# Changing an antibody Fv against a DUF3168 protein

The target is a DUF3168 domain-containing protein from Comamonadaceae, possibly one domain of it.

Target sequence: MTPPIFKAVNVPAVQAHLRALRGPLRFYAFGMAPQDVQYPYAVWRTAAGTPGNTLSKRPDHDAGLFQIDVYAKPSQGVDTVRAVAIALRDAIEGHAYVTAWRGESVDPQTKNLHVGFDVSWIVFR

Starting Fv, numbered sequentially along each chain: VH: QVQLVQSGAEVKKPGSSVKVSCKASGYTFTSYLIHWVRQAPGQGLEWMGWIIPVSGDTQYNEKFKGRVTITADKSTSTAYMELSSLRSEDTAVYYCARRLFSGFYWGQGTTVTVSS VL: DIQMTQSPSSLSASVGDRVTITCKASQNVNFNLAWYQQKPGKAPKSLISSANTLASGVPSRFSGSGSGTDFTLTISSLQPEDFATYFCQQSRSLPYTFGQGTKVEIK

Computed backbone of the complex, before any changes:
Amino acid sequence: MTPPIFKAVNVPAVQAHLRALRGPLRFYAFGMAPQDVQYPYAVWRTAAGTPGNTLSKRPDHDAGLFQIDVYAKPSQGVDTVRAVAIALRDAIEGHAYVTAWRGESVDPQTKNLHVGFDVSWIVFR
Amino acid sequence: QVQLVQSGAEVKKPGSSVKVSCKASGYTFTSYLIHWVRQAPGQGLEWMGWIIPVSGDTQYNEKFKGRVTITADKSTSTAYMELSSLRSEDTAVYYCARRLFSGFYWGQGTTVTVSS
Amino acid sequence: DIQMTQSPSSLSASVGDRVTITCKASQNVNFNLAWYQQKPGKAPKSLISSANTLASGVPSRFSGSGSGTDFTLTISSLQPEDFATYFCQQSRSLPYTFGQGTKVEIK
Repeated sequence: MTPPIFKAVNVPAVQAHLRALRGPLRFYAFGMAPQDVQYPYAVWRTAAGTPGNTLSKRPDHDAGLFQIDVYAKPSQGVDTVRAVAIALRDAIEGHAYVTAWRGESVDPQTKNLHVGFDVSWIVFR
Repeated sequence: QVQLVQSGAEVKKPGSSVKVSCKASGYTFTSYLIHWVRQAPGQGLEWMGWIIPVSGDTQYNEKFKGRVTITADKSTSTAYMELSSLRSEDTAVYYCARRLFSGFYWGQGTTVTVSS
Repeated sequence: DIQMTQSPSSLSASVGDRVTITCKASQNVNFNLAWYQQKPGKAPKSLISSANTLASGVPSRFSGSGSGTDFTLTISSLQPEDFATYFCQQSRSLPYTFGQGTKVEIK
């Protein structure tokens, strides 16, 4: 069920942004980021299927649609969140393709900087 | 159009240092890592290290750690590689490169010759 | 360090030939494998990234395949401009490492 997206992004170019010395990669499944997470960090999630698709499809039916969201503190600047998002996008090249670049935004409650993009996972047979 | 333009050829004595520049244009400099790779005459390619221009953080090949310093100047969109304590085996063409979606874009190369 | 071993070290071929170059990694590199073309006196040029993804502007006669430890670059019909040295490179682990190169020469 978890796609190989974590394995694909766990490469040196992403680790340079998202890994503390000896720490785990700050790339979390939706809802799993710690409350005291260090910034920048990123979240991945599977897109919910349409109602018909999830209820009626066989479990082996395929291509994953994933959403990736990157967060940085305001003090780190928009260039930081952009650089992280690009590193993640480049790491999934050959495994998936970007279906939407949702762009940059500011969370109105936290003021954290955000970039989001969507991917379609390429299934190799 | 993406360009990486490097400084000119250098001739150096053993024990001295060289600093090569790499000016980027045609893209957002802070969005991509800058890599340094060298190639001795008739030899293969050897990765030296990188810099993250947005943060200034670096990684070096352990072979060069202690002798190589990579820096970036965001205001001029320019990366630098300095190699110290030069030896004759440091004679090579030095390339900067940045990763783009489908591969590296390479600078034209800078020939550094180390001779007495 | 992950060692990258190319075969053959050199080959001679005629225009129109199918050319196959292999690259073997000493450890699993997943799809984190790129191919470069280099002509004498020039910087390397990207051909393939992520094992099988053609770089922008690269002719479709070039293709890449493989994953893990065994990778192949194929030129389906060799052209005069394809006589060059070809390198593979892994980006799975630091330091990044390159194959020793395969020189493709005119027969």

All structures and binding outcomes here are computed predictions, and none has been measured experimentally.

## 1. What does heavy-chain p.Arg99Gln do?

Predicted binding is greatly reduced from the starting design. Arg99, in CDR-H3, lies just within reach of target Asp90 and Glu93, and the glutamine variant cannot be placed reliably. Its positive charge may help beside these acids, at least with the present neighboring residues.

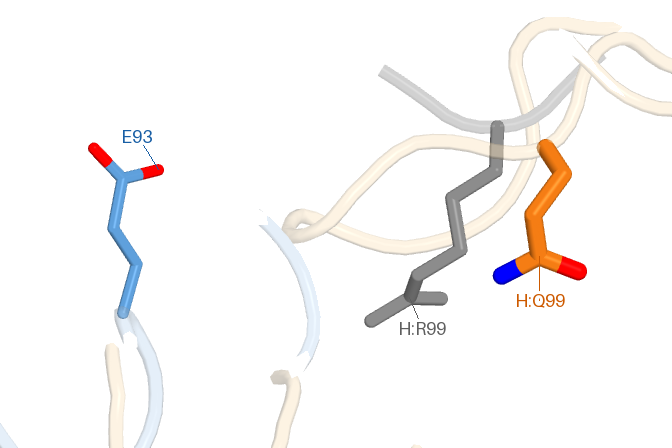
Heavy-chain p.Arg99Gln is shown near target Glu93, with the old side chain gray, the new one orange and target residues blue. Each close-up shows one of several predicted models, with close polar atoms joined by dashes; the discussion ignores those that don't recur across predictions.

## 2. How do heavy-chain p.Ser31Ala, p.Ile52Val and p.Arg99Glu fare with light-chain p.Tyr96Ala?

The predicted effect is strongly negative. Ser31 originally skims target Arg82, Ala83 and Ile86, Ile52 rests against target Ala16 and His17, and Tyr96 meets target Pro12. The new arrangement is uncertain. Removing that ring and putting an acid near target Asp90 and Glu93 could both hurt.

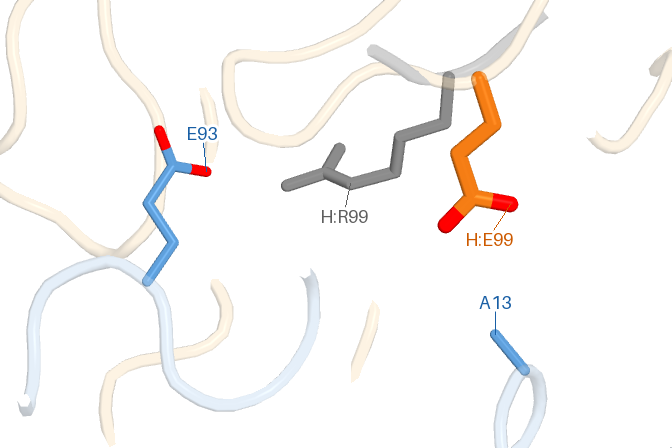
Heavy-chain p.Arg99Glu is overlaid on the earlier pose, with target Ala13 and Glu93.

## 3. What follows from light-chain p.Ser50Gly?

Predicted binding is essentially unchanged. In CDR-L2, Ser50 hydrogen-bonds to the backbone of target Glu93, whereas glycine only grazes target Glu93 and Gly94. That bond seems dispensable here, but with no gain, serine stays.

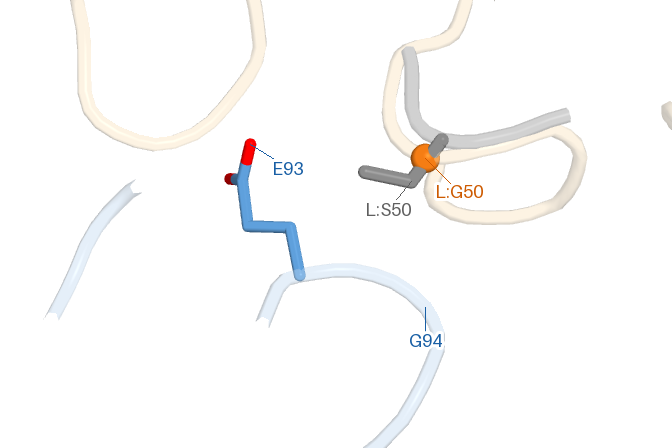
Light-chain p.Ser50Gly is shown beside target Glu93 and Gly94.

## 4. What if heavy-chain p.Ile52Phe joins light-chain p.Ser50Pro, p.Arg92Leu and p.Ser93Val?

The combination is computed to be highly unfavorable, and its placement is unresolved. Phenylalanine may crowd target Ala16 and His17. Proline and leucine cannot make the side-chain hydrogen bonds available to Ser50 and Arg92, while valine adds bulk near target Pro12. No single cause can be separated out.

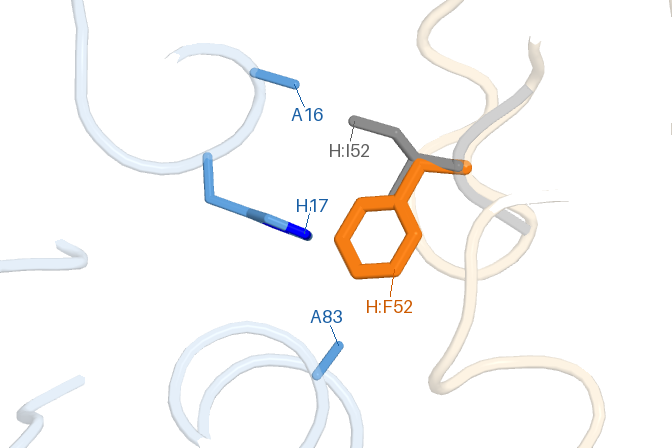
Heavy-chain p.Ile52Phe is superimposed on the earlier pose, with target Ala16, His17 and Ala83.

## 5. What happens with light-chain p.Arg92Asn alone?

Predicted binding is sharply reduced. Arg92, in CDR-L3, hydrogen-bonds to the backbone of target Lys7, and the variant has no dependable bound structure. Asparagine can also donate hydrogen bonds, but is probably too short to reach.

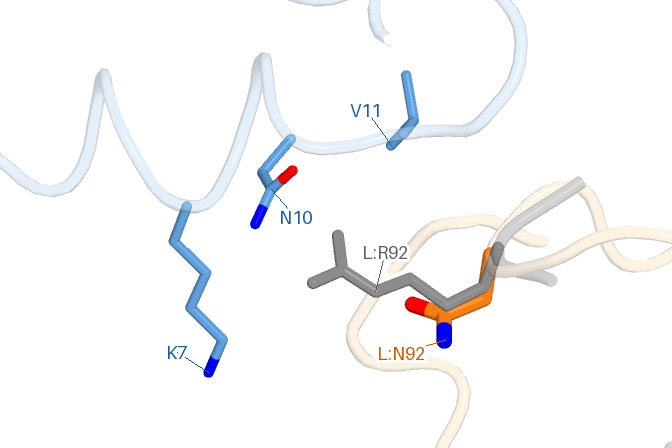
Light-chain p.Arg92Asn is laid over the earlier pose, with target Lys7, Asn10 and Val11.

## 6. How does heavy-chain p.Ser31Asp pair with light-chain p.Arg92Asn?

The pair has a large negative predicted effect. Aspartate in CDR-H1 could in principle attract target Arg82, which Ser31 brushes, but no reliable complex emerges. Since Asn92 is damaging alone, this says little about Asp31 itself.

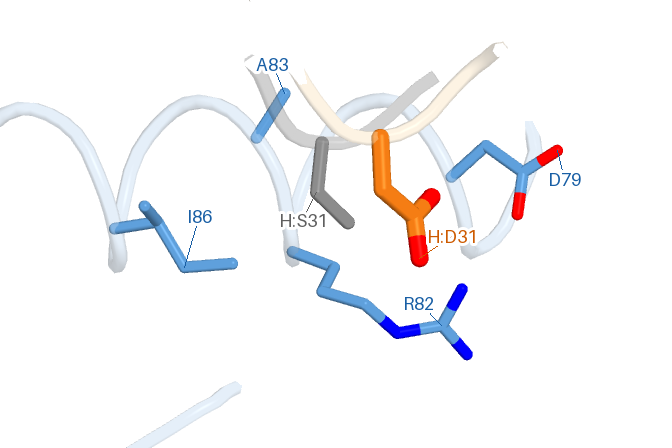
Heavy-chain p.Ser31Asp is overlaid on the earlier pose, with target Asp79, Arg82, Ala83 and Ile86.

## 7. What about heavy-chain p.Ser31Asp, p.Arg99Asn and p.Phe101Tyr with light-chain p.Arg92Asn?

This candidate is computed to be very unfavorable. Phe101, in CDR-H3, lies against target Arg89, and tyrosine preserves an aromatic ring, though its position cannot be trusted here. Asn92 and the lost charge at heavy-chain 99 may mask whatever it contributes.

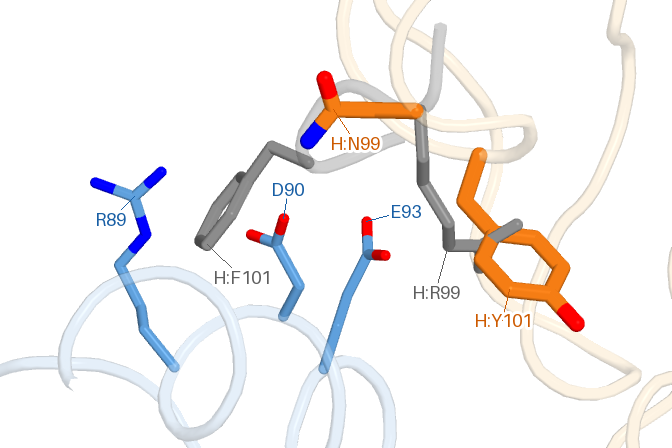
Heavy-chain p.Phe101Tyr and p.Arg99Asn are mapped onto the earlier pose, with target Arg89, Asp90 and Glu93.

## 8. What comes of heavy-chain p.Thr28Ser, p.Ser31Ile, p.Leu33Asn and p.Trp50Phe?

Predicted binding is much reduced, with no settled pose. Thr28 and Ser31 lightly contact target Arg82, and Leu33 grazes target His17. Trp50, in CDR-H2, covers target Pro12, Ala13 and Ala16. A smaller ring and a polar Asn33 may suit this nonpolar patch poorly, although neither is tested alone.

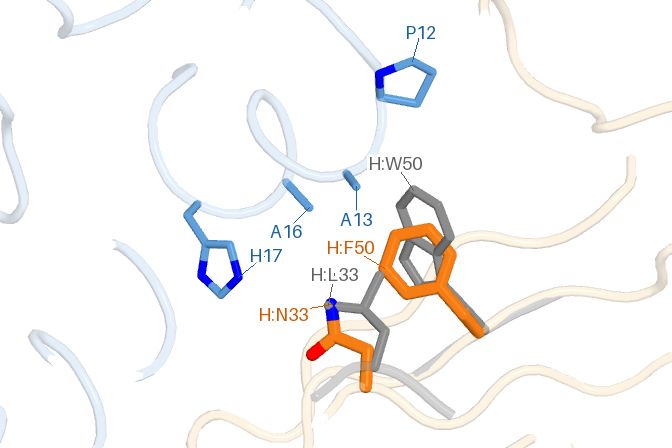
Heavy-chain p.Trp50Phe and p.Leu33Asn are set on the earlier pose, with target Pro12, Ala13, Ala16 and His17.

## 9. How do heavy-chain p.Arg99Gln and p.Phe101Tyr behave together?

The predicted effect is negative, though milder than with Gln99 alone. Tyrosine may therefore partly offset the loss of arginine. The original residues face target Arg89, Asp90 and Glu93, but the new contacts are too uncertain to explain the difference.

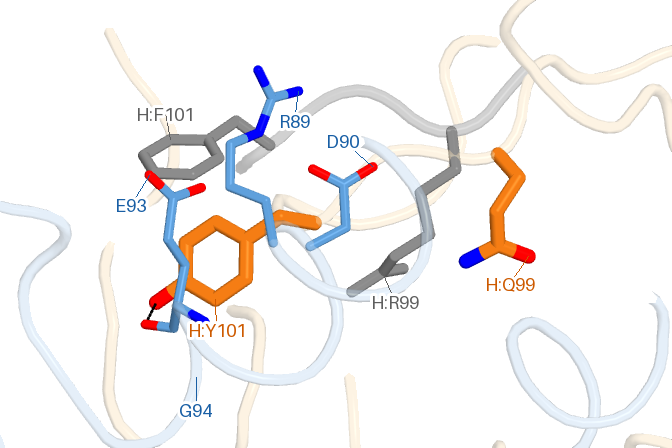
Heavy-chain p.Phe101Tyr and p.Arg99Gln appear with target Arg89, Asp90, Glu93 and Gly94.

## 10. What if heavy-chain p.Leu33Lys and p.Ser102Asn accompany light-chain p.Phe31Arg and p.Ser49Gly?

The set is computed to be strongly unfavorable and yields no trustworthy pose. Ser49 hydrogen-bonds to target Glu93, as does the backbone of Ser102, and glycine removes the former's hydroxyl. Positive charges also replace nonpolar side chains beside target His17 and His95. Any of these could contribute.

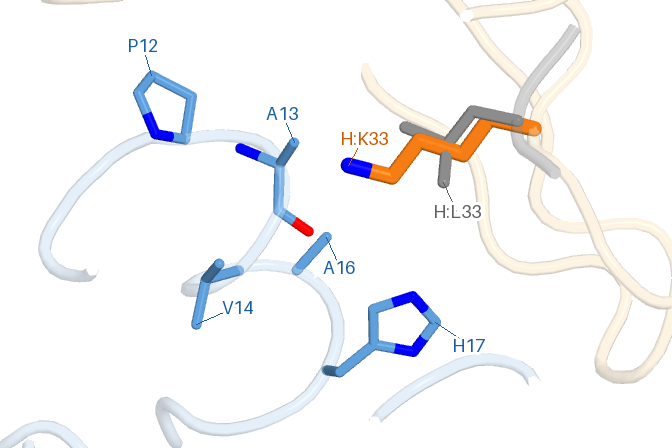
Heavy-chain p.Leu33Lys is overlaid on the earlier pose, with target Pro12, Ala13, Val14, Ala16 and His17.

## 11. What do heavy-chain p.Tyr32His, p.Trp50Tyr, p.Phe101Leu and p.Ser102Thr do?

Predicted binding is heavily reduced, and the new geometry is unclear. Tyr32 originally leans on target Ile86 and hydrogen-bonds to target Arg89. Shrinking it, Trp50 and Phe101 together plausibly leaves gaps against two target helices, while threonine adds a branch near target Glu93.

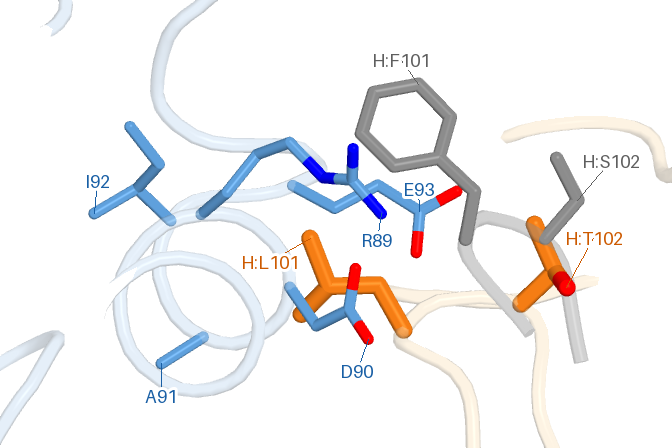
Heavy-chain p.Phe101Leu and p.Ser102Thr are placed on the earlier pose, with target Arg89 through Glu93.

## 12. How do heavy-chain p.Ile52Val, p.Leu100Gln and p.Phe101Tyr fare with light-chain p.Ala55Gln?

Predicted binding is improved, and all four changes carry forward as the best design so far. Tyr101 keeps the ring contact with target Arg89, while the shorter Val52 only brushes target Ala16 and His17. Heavy-chain 100 and light-chain 55 make no consistent target contact before or after. These contacts do not explain the gain, which belongs to the group.

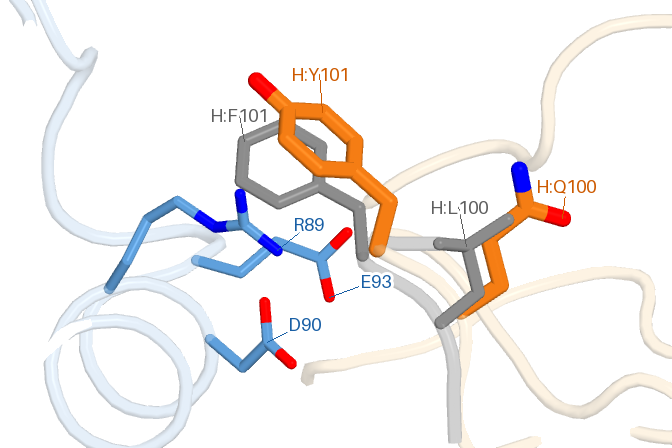
Heavy-chain p.Phe101Tyr and p.Leu100Gln are shown with target Arg89, Asp90 and Glu93.

## 13. What is the effect of light-chain p.Leu94Tyr?

Against the updated design, the predicted effect is strongly negative. Leu94, in CDR-L3, nestles against target Pro12, whereas the tyrosine variant cannot be positioned with confidence. With heavy-chain Trp50 and light-chain Tyr96 already around that proline, another ring may not fit.

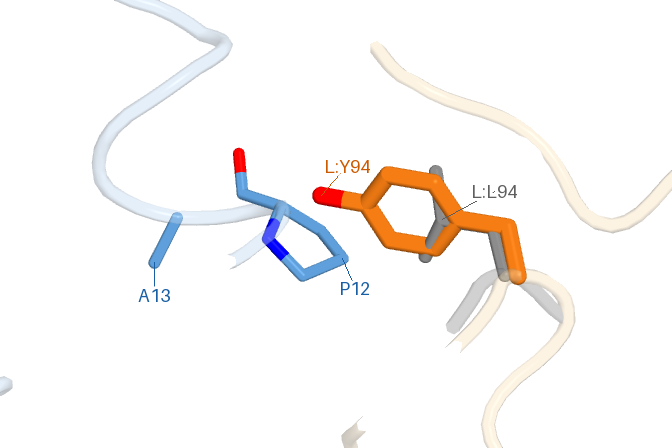
Light-chain p.Leu94Tyr is superimposed on the earlier pose, with target Pro12 and Ala13.

## 14. What happens when heavy-chain p.Ile34Met meets light-chain p.Phe31Leu?

The pair is computed to be favorable, and both changes are kept. In CDR-L1, Phe31 contacts target His95, while leucine fits against both target Gly94 and His95. Light-chain Ser50 also gains close contact with target Glu93. The smaller side chain may let this target loop settle closer, but Met34 could help indirectly, though neither it nor Ile34 steadily touches the target.

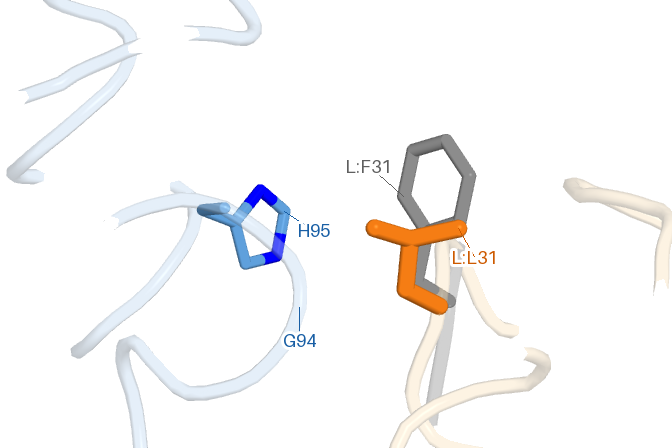
Light-chain p.Phe31Leu is shown beside target Gly94 and His95.

## 15. What does heavy-chain p.Arg99Gln do in the current design?

Predicted binding is improved, and Gln99 joins the best design so far. Arginine's faint contacts with target Asp90 and Glu93 give way to a faint one with target Ala13. Heavy-chain Thr30 loses a hydrogen bond to target Asp79, and heavy-chain Tyr101 no longer rests on target Arg89, so the contacts offer no clear reason for the gain.

The same change is unfavorable in candidates 1 and 9. Perhaps the intervening changes reshape CDR-H3 so that a shorter, neutral residue fits better.

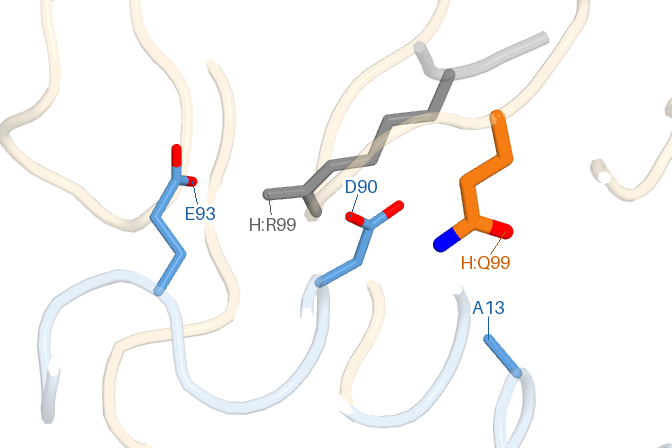
Heavy-chain p.Arg99Gln appears with target Ala13, Asp90 and Glu93.

## 16. What about heavy-chain p.Leu33Phe, p.Asp57Ser and p.Tyr101Trp with light-chain p.Asn32Pro?

Predicted binding is severely reduced, leaving the pose in doubt. Leu33 now sits against target Ala13, and Tyr101 lies along target Asp90 and Glu93, its backbone hydrogen-bonding to the aspartate. Larger side chains may crowd both sites. Asp57 and Asn32 only skim target Ala16 and Val11 respectively, though proline could distort CDR-L1.

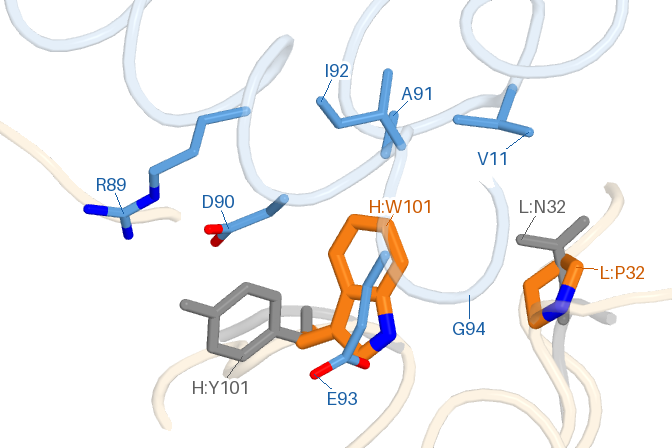
Heavy-chain p.Tyr101Trp and light-chain p.Asn32Pro are overlaid on the earlier pose, with target Val11 and Arg89 through Gly94.

## 17. How does heavy-chain p.Gln99Val combine with light-chain p.Ser91Trp?

The predicted effect is large and negative, with no convincing complex. Gln99 grazes target Ala13, and Ser91 grazes target Val11 and Pro12. Such light contact need not mean spare room: tryptophan may be too bulky, or branched valine may disturb CDR-H3.

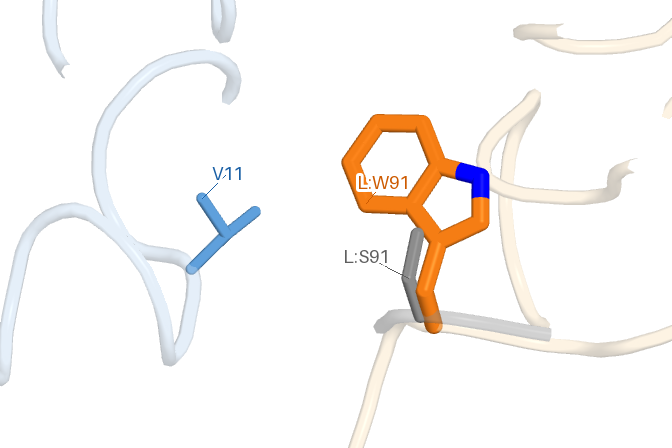
Light-chain p.Ser91Trp is laid over the earlier pose, with target Val11.

## What does this target want from a binder?

The best design overall is candidate 15, with a confidently modelled interface and predicted binding greatly improved over the start. It carries heavy-chain p.Ile34Met, p.Ile52Val, p.Arg99Gln, p.Leu100Gln and p.Phe101Tyr, plus light-chain p.Phe31Leu and p.Ala55Gln.

Final sequence: VH: QVQLVQSGAEVKKPGSSVKVSCKASGYTFTSYLMHWVRQAPGQGLEWMGWIVPVSGDTQYNEKFKGRVTITADKSTSTAYMELSSLRSEDTAVYYCARQQYSGFYWGQGTTVTVSS VL: DIQMTQSPSSLSASVGDRVTITCKASQNVNLNLAWYQQKPGKAPKSLISSANTLQSGVPSRFSGSGSGTDFTLTISSLQPEDFATYFCQQSRSLPYTFGQGTKVEIK

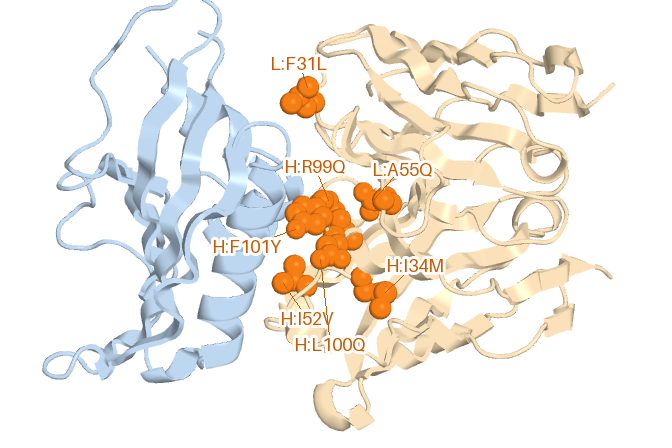
The final complex shows the target in pale blue and the binder in pale orange, with side chains that differ from the start as orange spheres.

The predictions favor close nonpolar cover for target Pro12, Ala13 and Ala16, supplied by heavy-chain Leu33 and Trp50 and light-chain Leu94 and Tyr96. Beside them, light-chain Arg92 provides a long hydrogen-bond donor for the backbone of target Lys7 and also contacts target Val11.

Along the helix bearing target Asp79, Thr80, Ala83 and Ile86, the favored design uses compact heavy-chain Thr30 and Val54 and aromatic Tyr32. Heavy-chain Tyr101 lays a ring along target Asp90 and Glu93. Small hydroxyl-bearing residues, light-chain Ser49, Ser50 and Thr53, surround that glutamate, with both serines hydrogen-bonding to it, while light-chain Leu31 covers target Gly94 and His95.

The clearest changes to avoid, according to the predictions, are shortening light-chain Arg92 to asparagine and enlarging light-chain Leu94 to tyrosine. Shrinking the interface aromatics or adding bulky rings also looks risky, though that evidence comes from combinations. At heavy-chain 99, glutamine is favored only after other changes are in place, so a side chain has to be judged together with its surroundings.